The target is a barstar (barnase inhibitor) domain-containing protein from Intrasporangiaceae, and the sequence used here may represent just one domain. Its binding site combines a helix, a neighboring strand and an acidic patch at the end of another helix.

Target sequence: MIRTIGPKVDLAGLIADAIEEGREVHVVEATETKQGTLEAFAEALDFPGWFGHNLDALADCLDHLAEHATQPWELIVDHVAALRAADDPAYTGLHLVLADLTLRHPSIHVTLLAR

Starting minibinder, 63 residues: SSPFLSAEELEERGVELIRKANLELRRARRFGKDPEYRRKVRQEVQEALREFVRIYREYREED

All structures and outcomes here are computed, so each verdict describes the quality of a predicted interface and is untested by experiment.

On the binder's first helix, Glu11 lies against target Asp10 and Leu11, Ile18 meets target Ile15 and Val27, and Asn22 hydrogen-bonds to the strand's backbone. On its second, Leu49 touches target Val25, while Phe52, Val53, Tyr56 and Arg57 follow the target helix from Ala12 to Glu20. Every mutation is made in the binder and judged against the best design so far.

## Round 1: position 49

The mutation p.Leu49Arg is predicted to be helpful and is carried forward. Leucine rested on target Val25, whereas arginine lies against target Ile19 and hydrogen-bonds to the backbone of target Arg23. The binder also shifts: its Glu11 leaves the like-charged target Asp10 and pairs with target Arg115, while its Leu10 and Val15 gain contacts with target Ala12 and Leu11, respectively. The benefit may come from this wider rearrangement.

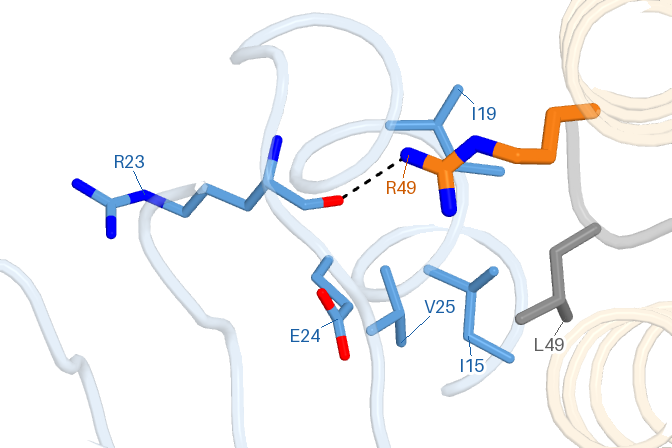
The mutation p.Leu49Arg, with the old side chain gray, the new one orange and target Ile15, Ile19, Arg23, Glu24 and Val25 blue. Throughout, dashed lines are the polar contacts of just the one model drawn; the text counts only contacts that most of the models share.

## Round 2: position 49

Reversing the charge with p.Arg49Glu is predicted to be harmless, but brings no gain, so arginine stays. Glutamate keeps the contact with target Ile19 without the backbone hydrogen bond, suggesting that neither that bond nor a positive charge is essential.

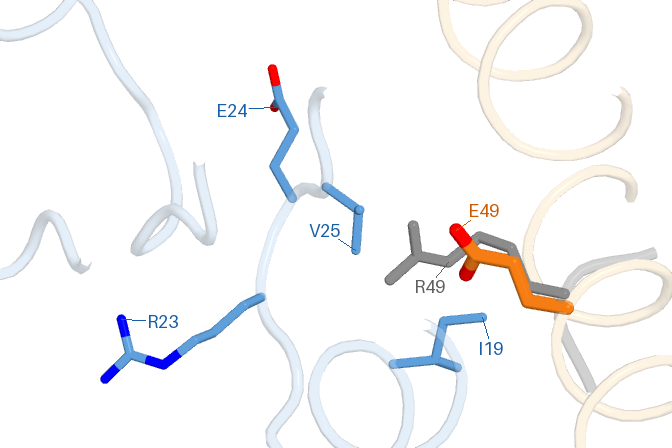
The mutation p.Arg49Glu beside target Ile19, Arg23, Glu24 and Val25.

## Round 3: positions 18 and 30

Together, p.Ile18Val and p.Arg30Glu are predicted to be neutral, and neither is kept. The smaller valine still reaches target Ile15, Val25 and Val27, and adds His26. Binder Glu30 replaces a salt bridge to target Asp46 with a like-charge approach, at no evident net cost.

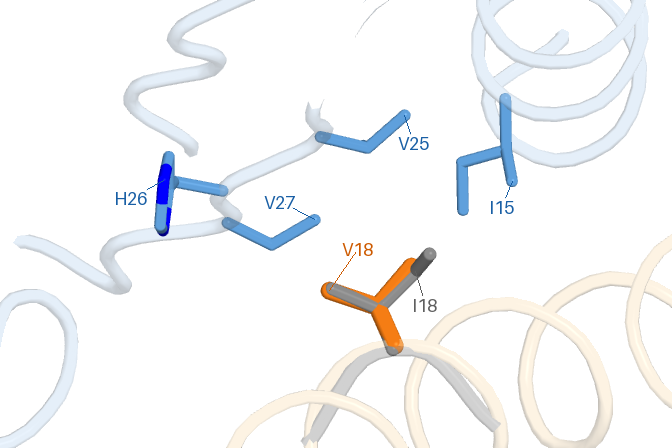
The mutation p.Ile18Val among target Ile15, Val25, His26 and Val27.

## Round 4: position 30

The exchange p.Arg30Lys is predicted to be harmless, leaving the best design so far unchanged. Lysine preserves the positive charge and the salt bridge to target Asp46, although binder Ile18 loses touch with target Val27.

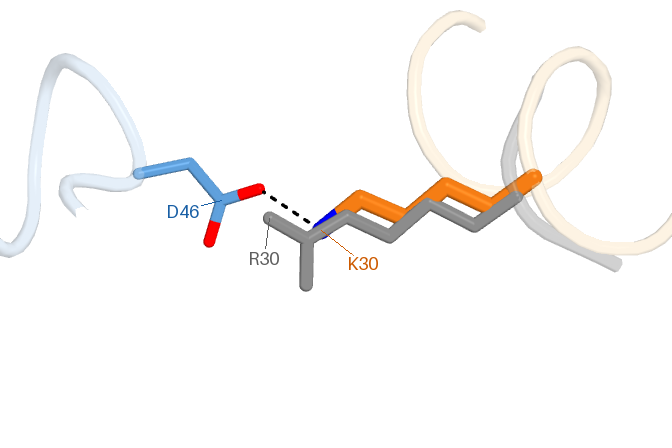
The mutation p.Arg30Lys beside target Asp46.

## Round 5: positions 15 and 17

Combining p.Val15Phe with p.Leu17Phe is predicted to be very harmful. Binder position 15 trades target Leu11 for Val27 and Glu29, while position 17, which only grazed target Ile19, has no stable partner. The rings may be too bulky, but their effects cannot be separated.

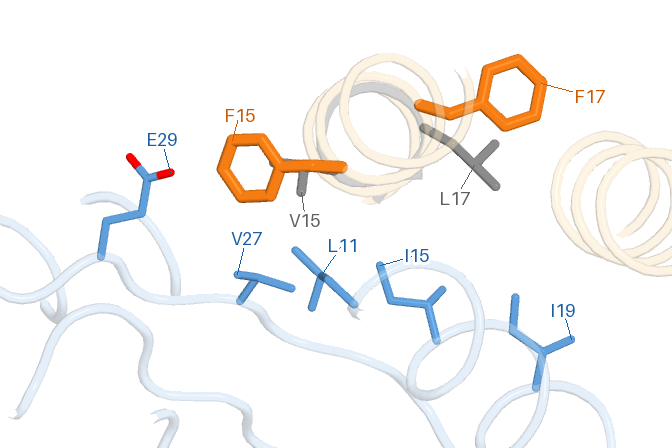
The mutations p.Val15Phe and p.Leu17Phe with target Leu11, Ile15, Ile19, Val27 and Glu29.

## Round 6: position 49

The mutation p.Arg49Met is predicted to be harmful. Methionine touches target Ile19 and Val25 but loses the backbone hydrogen bond. The binder shifts, recovering some starting contacts and giving up those gained by its Leu10, Glu11 and Val15. Like leucine, this nonpolar side chain seems to encourage a less favorable placement than the charged ones do.

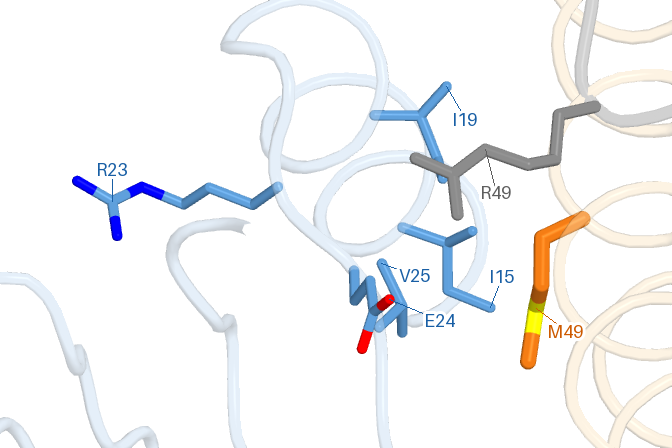
The mutation p.Arg49Met near target Ile19, Arg23 and Val25.

## Round 7: positions 11 and 53

The pair p.Glu11Met and p.Val53Ile is predicted to be severely harmful. Previously, binder Glu11 paired with target Arg115, and Val53 fitted against target Ala16, Ile19 and Glu20. The mutant cannot be placed reliably, so lost charge and added bulk remain only possible explanations.

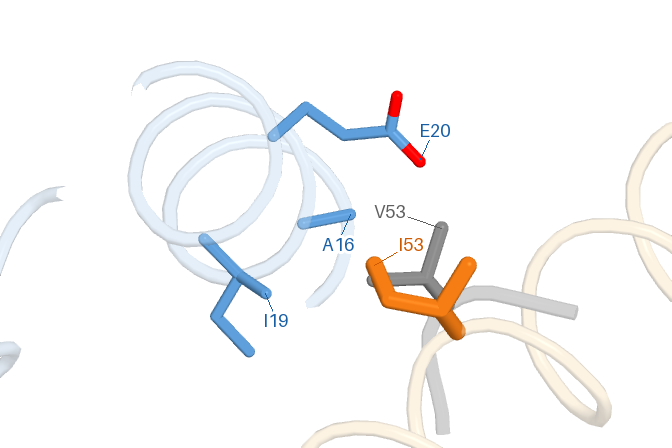
The mutation p.Val53Ile with target Ala16, Ile19 and Glu20.

## Round 8: position 26

Shortening a side chain with p.Arg26Asn is predicted to be harmless, though the change is not adopted. Arginine hydrogen-bonded to the backbone of target Ala44 and leaned on target Asp46, which asparagine merely brushes. These contacts appear dispensable.

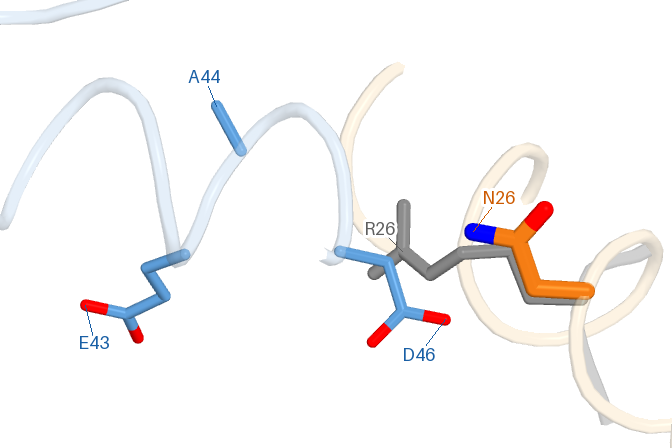
The mutation p.Arg26Asn near target Glu43, Ala44 and Asp46.

## Round 9: position 11

On its own, p.Glu11Phe is predicted to be very harmful. Glutamate both touched target Leu11 and formed a salt bridge with target Arg115, a pairing that phenylalanine cannot make. No trustworthy binding arrangement emerges, but this single mutation shows that the position is sensitive.

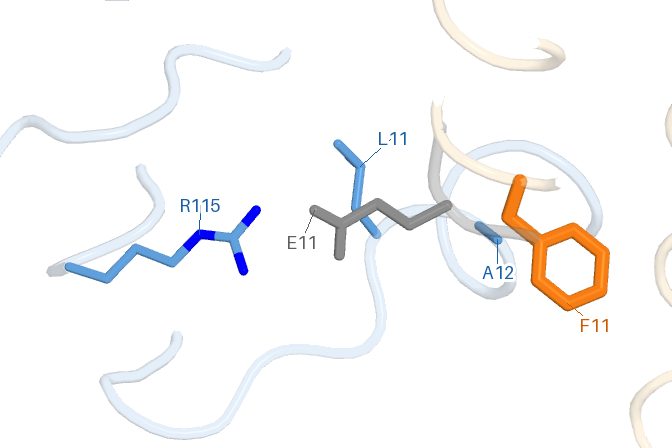
The mutation p.Glu11Phe with target Leu11, Ala12 and Arg115.

## Round 10: positions 11 and 22

Introducing p.Glu11Leu with p.Asn22Asp is predicted to be strongly harmful. The new leucine makes no lasting contact, and the bridge to target Arg115 disappears. Aspartate retains the hydrogen bond to the backbone of target Val25 but loses the one to target His26. Either mutation could contribute.

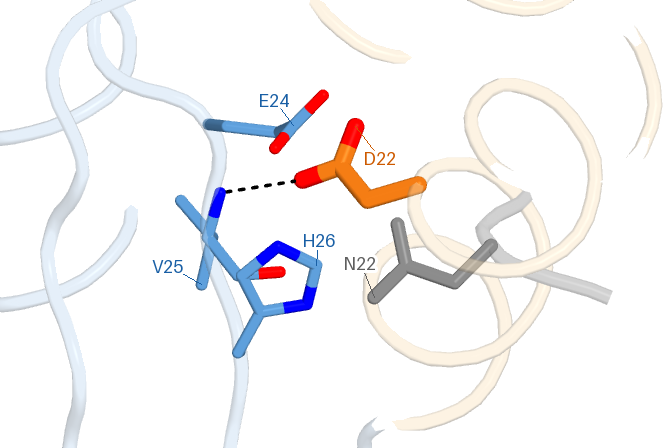
The mutation p.Asn22Asp beside target Glu24, Val25 and His26.

## Round 11: positions 49 and 63

Together, p.Arg49Lys and p.Asp63Gln are predicted to be helpful, and both enter the best design so far. Lysine stays against target Ile19 without the hydrogen bond to target Arg23, while binder position 63 has no stable target contact before or after. The contacts do not explain the gain, and neither mutation can take sole credit.

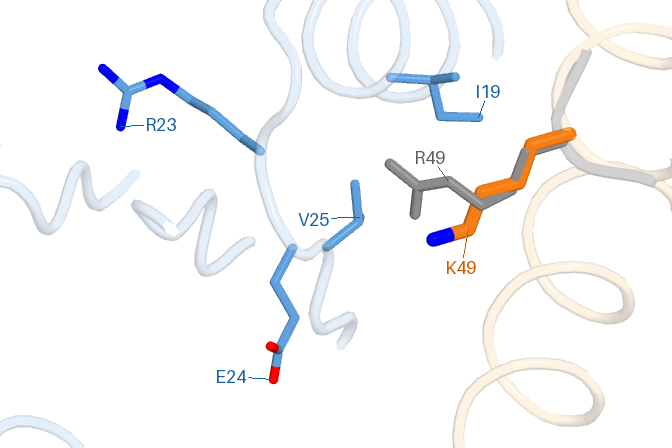
The mutation p.Arg49Lys beside target Ile19, Arg23, Glu24 and Val25.

## Round 12: position 18

Tested alone, p.Ile18Val is predicted to be neutral, so isoleucine remains. Valine keeps the contacts with target Ile15 and Val25 and adds Val27. Either branched side chain seems to suit this hydrophobic patch.

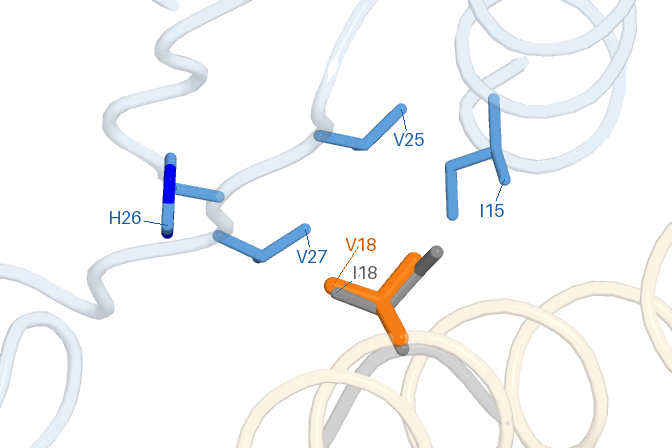
The mutation p.Ile18Val among target Ile15, Val25, His26 and Val27.

## Round 13: positions 10 and 18

The combination of p.Leu10Ile and p.Ile18Trp is predicted to be very harmful. Binder Leu10 had touched target Ala12, and Ile18 had nestled against target Ile15 and Val25, but the mutant's placement is too uncertain to read. Crowding by the large tryptophan is plausible, though unproven.

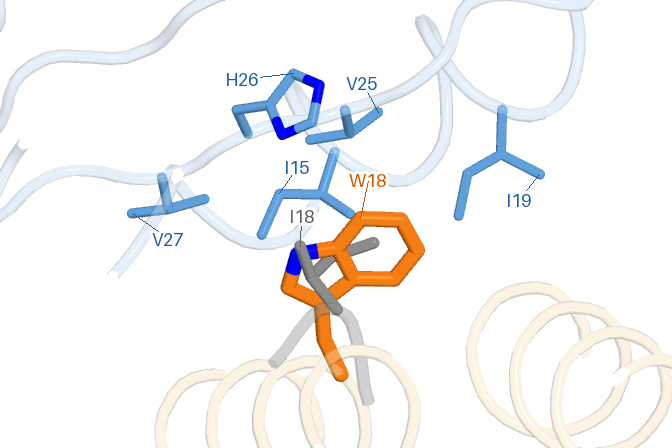
The mutation p.Ile18Trp with target Ile15, Ile19, Val25, His26 and Val27.

## Round 14: positions 10 and 53

Pairing p.Leu10Ile with p.Val53Ala is predicted to be harmless, and neither is retained. Isoleucine still touches target Ala12. Alanine keeps target Glu20 but loses Ala16 and Ile19, and binder Asn22 loses its bond to target His26. Tolerance of isoleucine here points toward tryptophan as the problem in the preceding round.

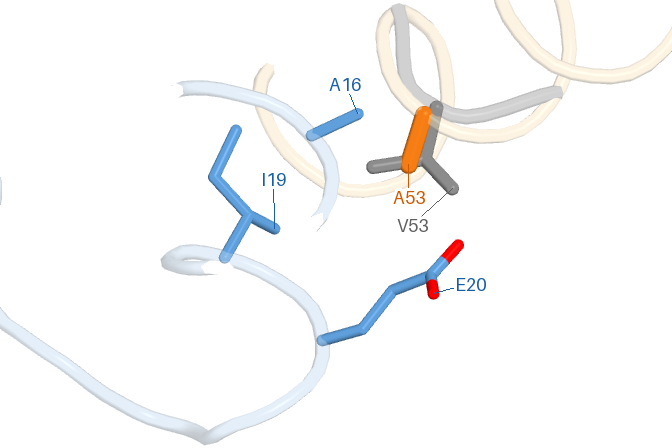
The mutation p.Val53Ala with target Ala16, Ile19 and Glu20.

## Round 15: position 41

The mutation p.Val41Ile is predicted to be neutral and is set aside. Neither side chain makes steady contact with the target, which probably explains why an extra carbon matters so little.

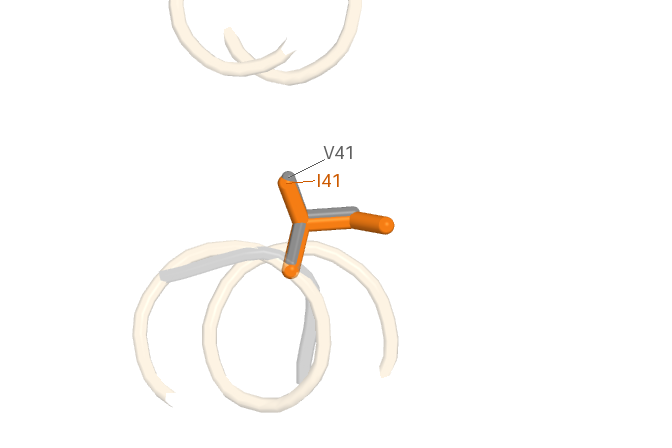
The mutation p.Val41Ile, with no target residue close enough to be drawn.

## Round 16: position 11

The substitution p.Glu11Trp is predicted to be harmful. Tryptophan spreads over target Leu11, Ile15, Val27 and Leu113 but sacrifices the salt bridge to target Arg115. Binder Asn22 and Phe52 also lose target His26 and Ala12, respectively. Added hydrophobic contact apparently cannot make up for these losses.

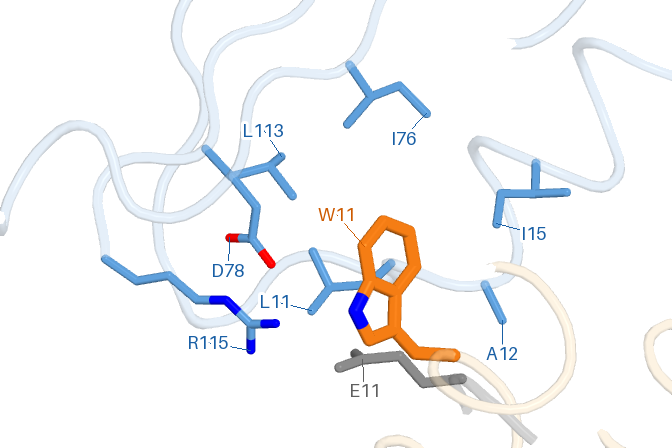
The mutation p.Glu11Trp near target Leu11, Ile15, Leu113 and Arg115.

## Round 17: position 7

Adding a charge with p.Ala7Glu is predicted to be harmless, and the design stays as it is. Alanine had no stable partner, while glutamate approaches the like-charged target Asp10. Any repulsion seems minor, perhaps because water screens it.

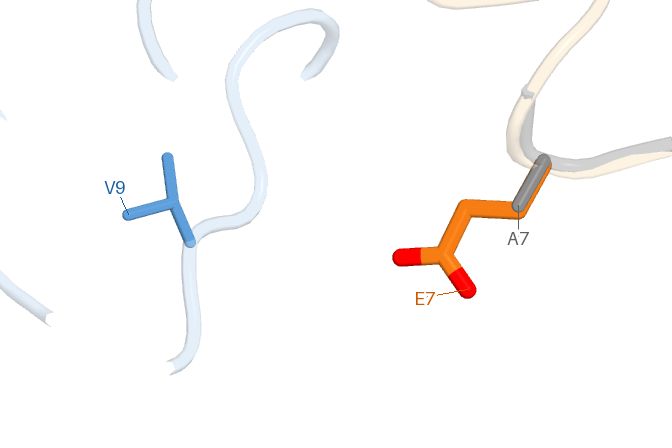
The mutation p.Ala7Glu near target Val9.

## Round 18: positions 18 and 49

Together, p.Ile18Lys and p.Lys49Arg are predicted to be highly harmful. Binder Lys18 abandons target Ile15 and Val25, forms salt bridges with target Glu29 and Asp78, and approaches the like-charged target Arg115. The binder shifts, and its residue 49 moves from target Ile19 to Val25. Since arginine was accommodated there earlier, putting a charge at hydrophobic position 18 is the likelier cause, though it is not tested alone.

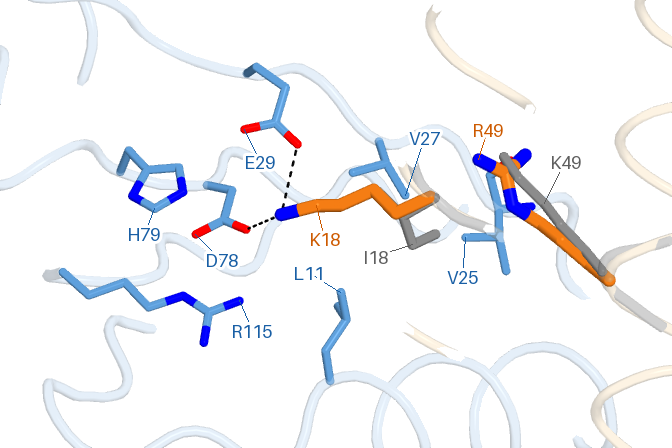
The mutations p.Ile18Lys and p.Lys49Arg, with the old binder laid onto the new pose, near target Val25, Glu29, Asp78 and Arg115.

## Round 19: positions 49 and 56

Combining p.Lys49Met and p.Tyr56Asp is predicted to be very harmful. Methionine leaves target Ile19 for Ile15 and the strand from Val25 to Val27. Tyrosine covered target Ala12, Gly13 and Ala16 and hydrogen-bonded to target Asp10, whereas aspartate rests only on that Ala12 and brings a like charge near Asp10. Both mutations may contribute.

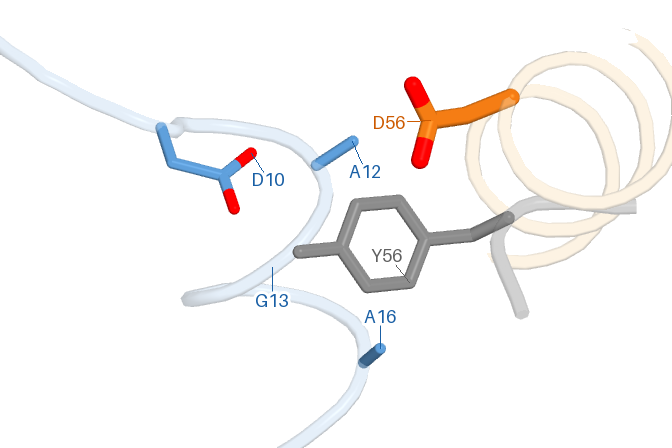
The mutation p.Tyr56Asp with target Asp10, Ala12, Gly13 and Ala16.

## The resulting design

The best design overall comes from round 11 and differs from the start by p.Leu49Lys and p.Asp63Gln. Its predicted interface is far better than the original and is modelled with confidence.

Final sequence: SSPFLSAEELEERGVELIRKANLELRRARRFGKDPEYRRKVRQEVQEAKREFVRIYREYREEQ

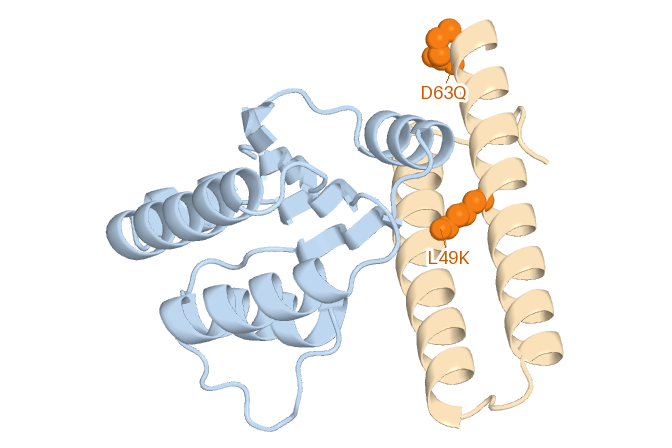
The final complex, with the target pale blue, the binder pale orange and the side chains changed by p.Leu49Lys and p.Asp63Gln as orange spheres.

## What this target wants

On the binder's first helix, the predictions favor glutamate at position 11, paired with target Arg115, and isoleucine or valine at position 18, against target Ile15 and Val25. Binder Leu10 and Val15 add compact hydrophobic contacts, while Asn22 hydrogen-bonds to the target strand. Binder positions 7, 26, 30 and 41 tolerate the changes tried.

On the second helix, they favor a charged side chain at position 49 beside target Ile19, with lysine in the best design, and accept valine or alanine at position 53. Binder Phe52 and Tyr56 cover the small residues of the target helix, and Arg57 pairs with target Asp17 and Glu20, although none of these three is tested alone.

The predictions argue against hydrophobic replacements at binder positions 11 and 49. Less certainly, because the evidence comes from paired mutations, they also discourage bulk or charge at 18, phenylalanines at 15 and 17, and an acidic side chain at 56.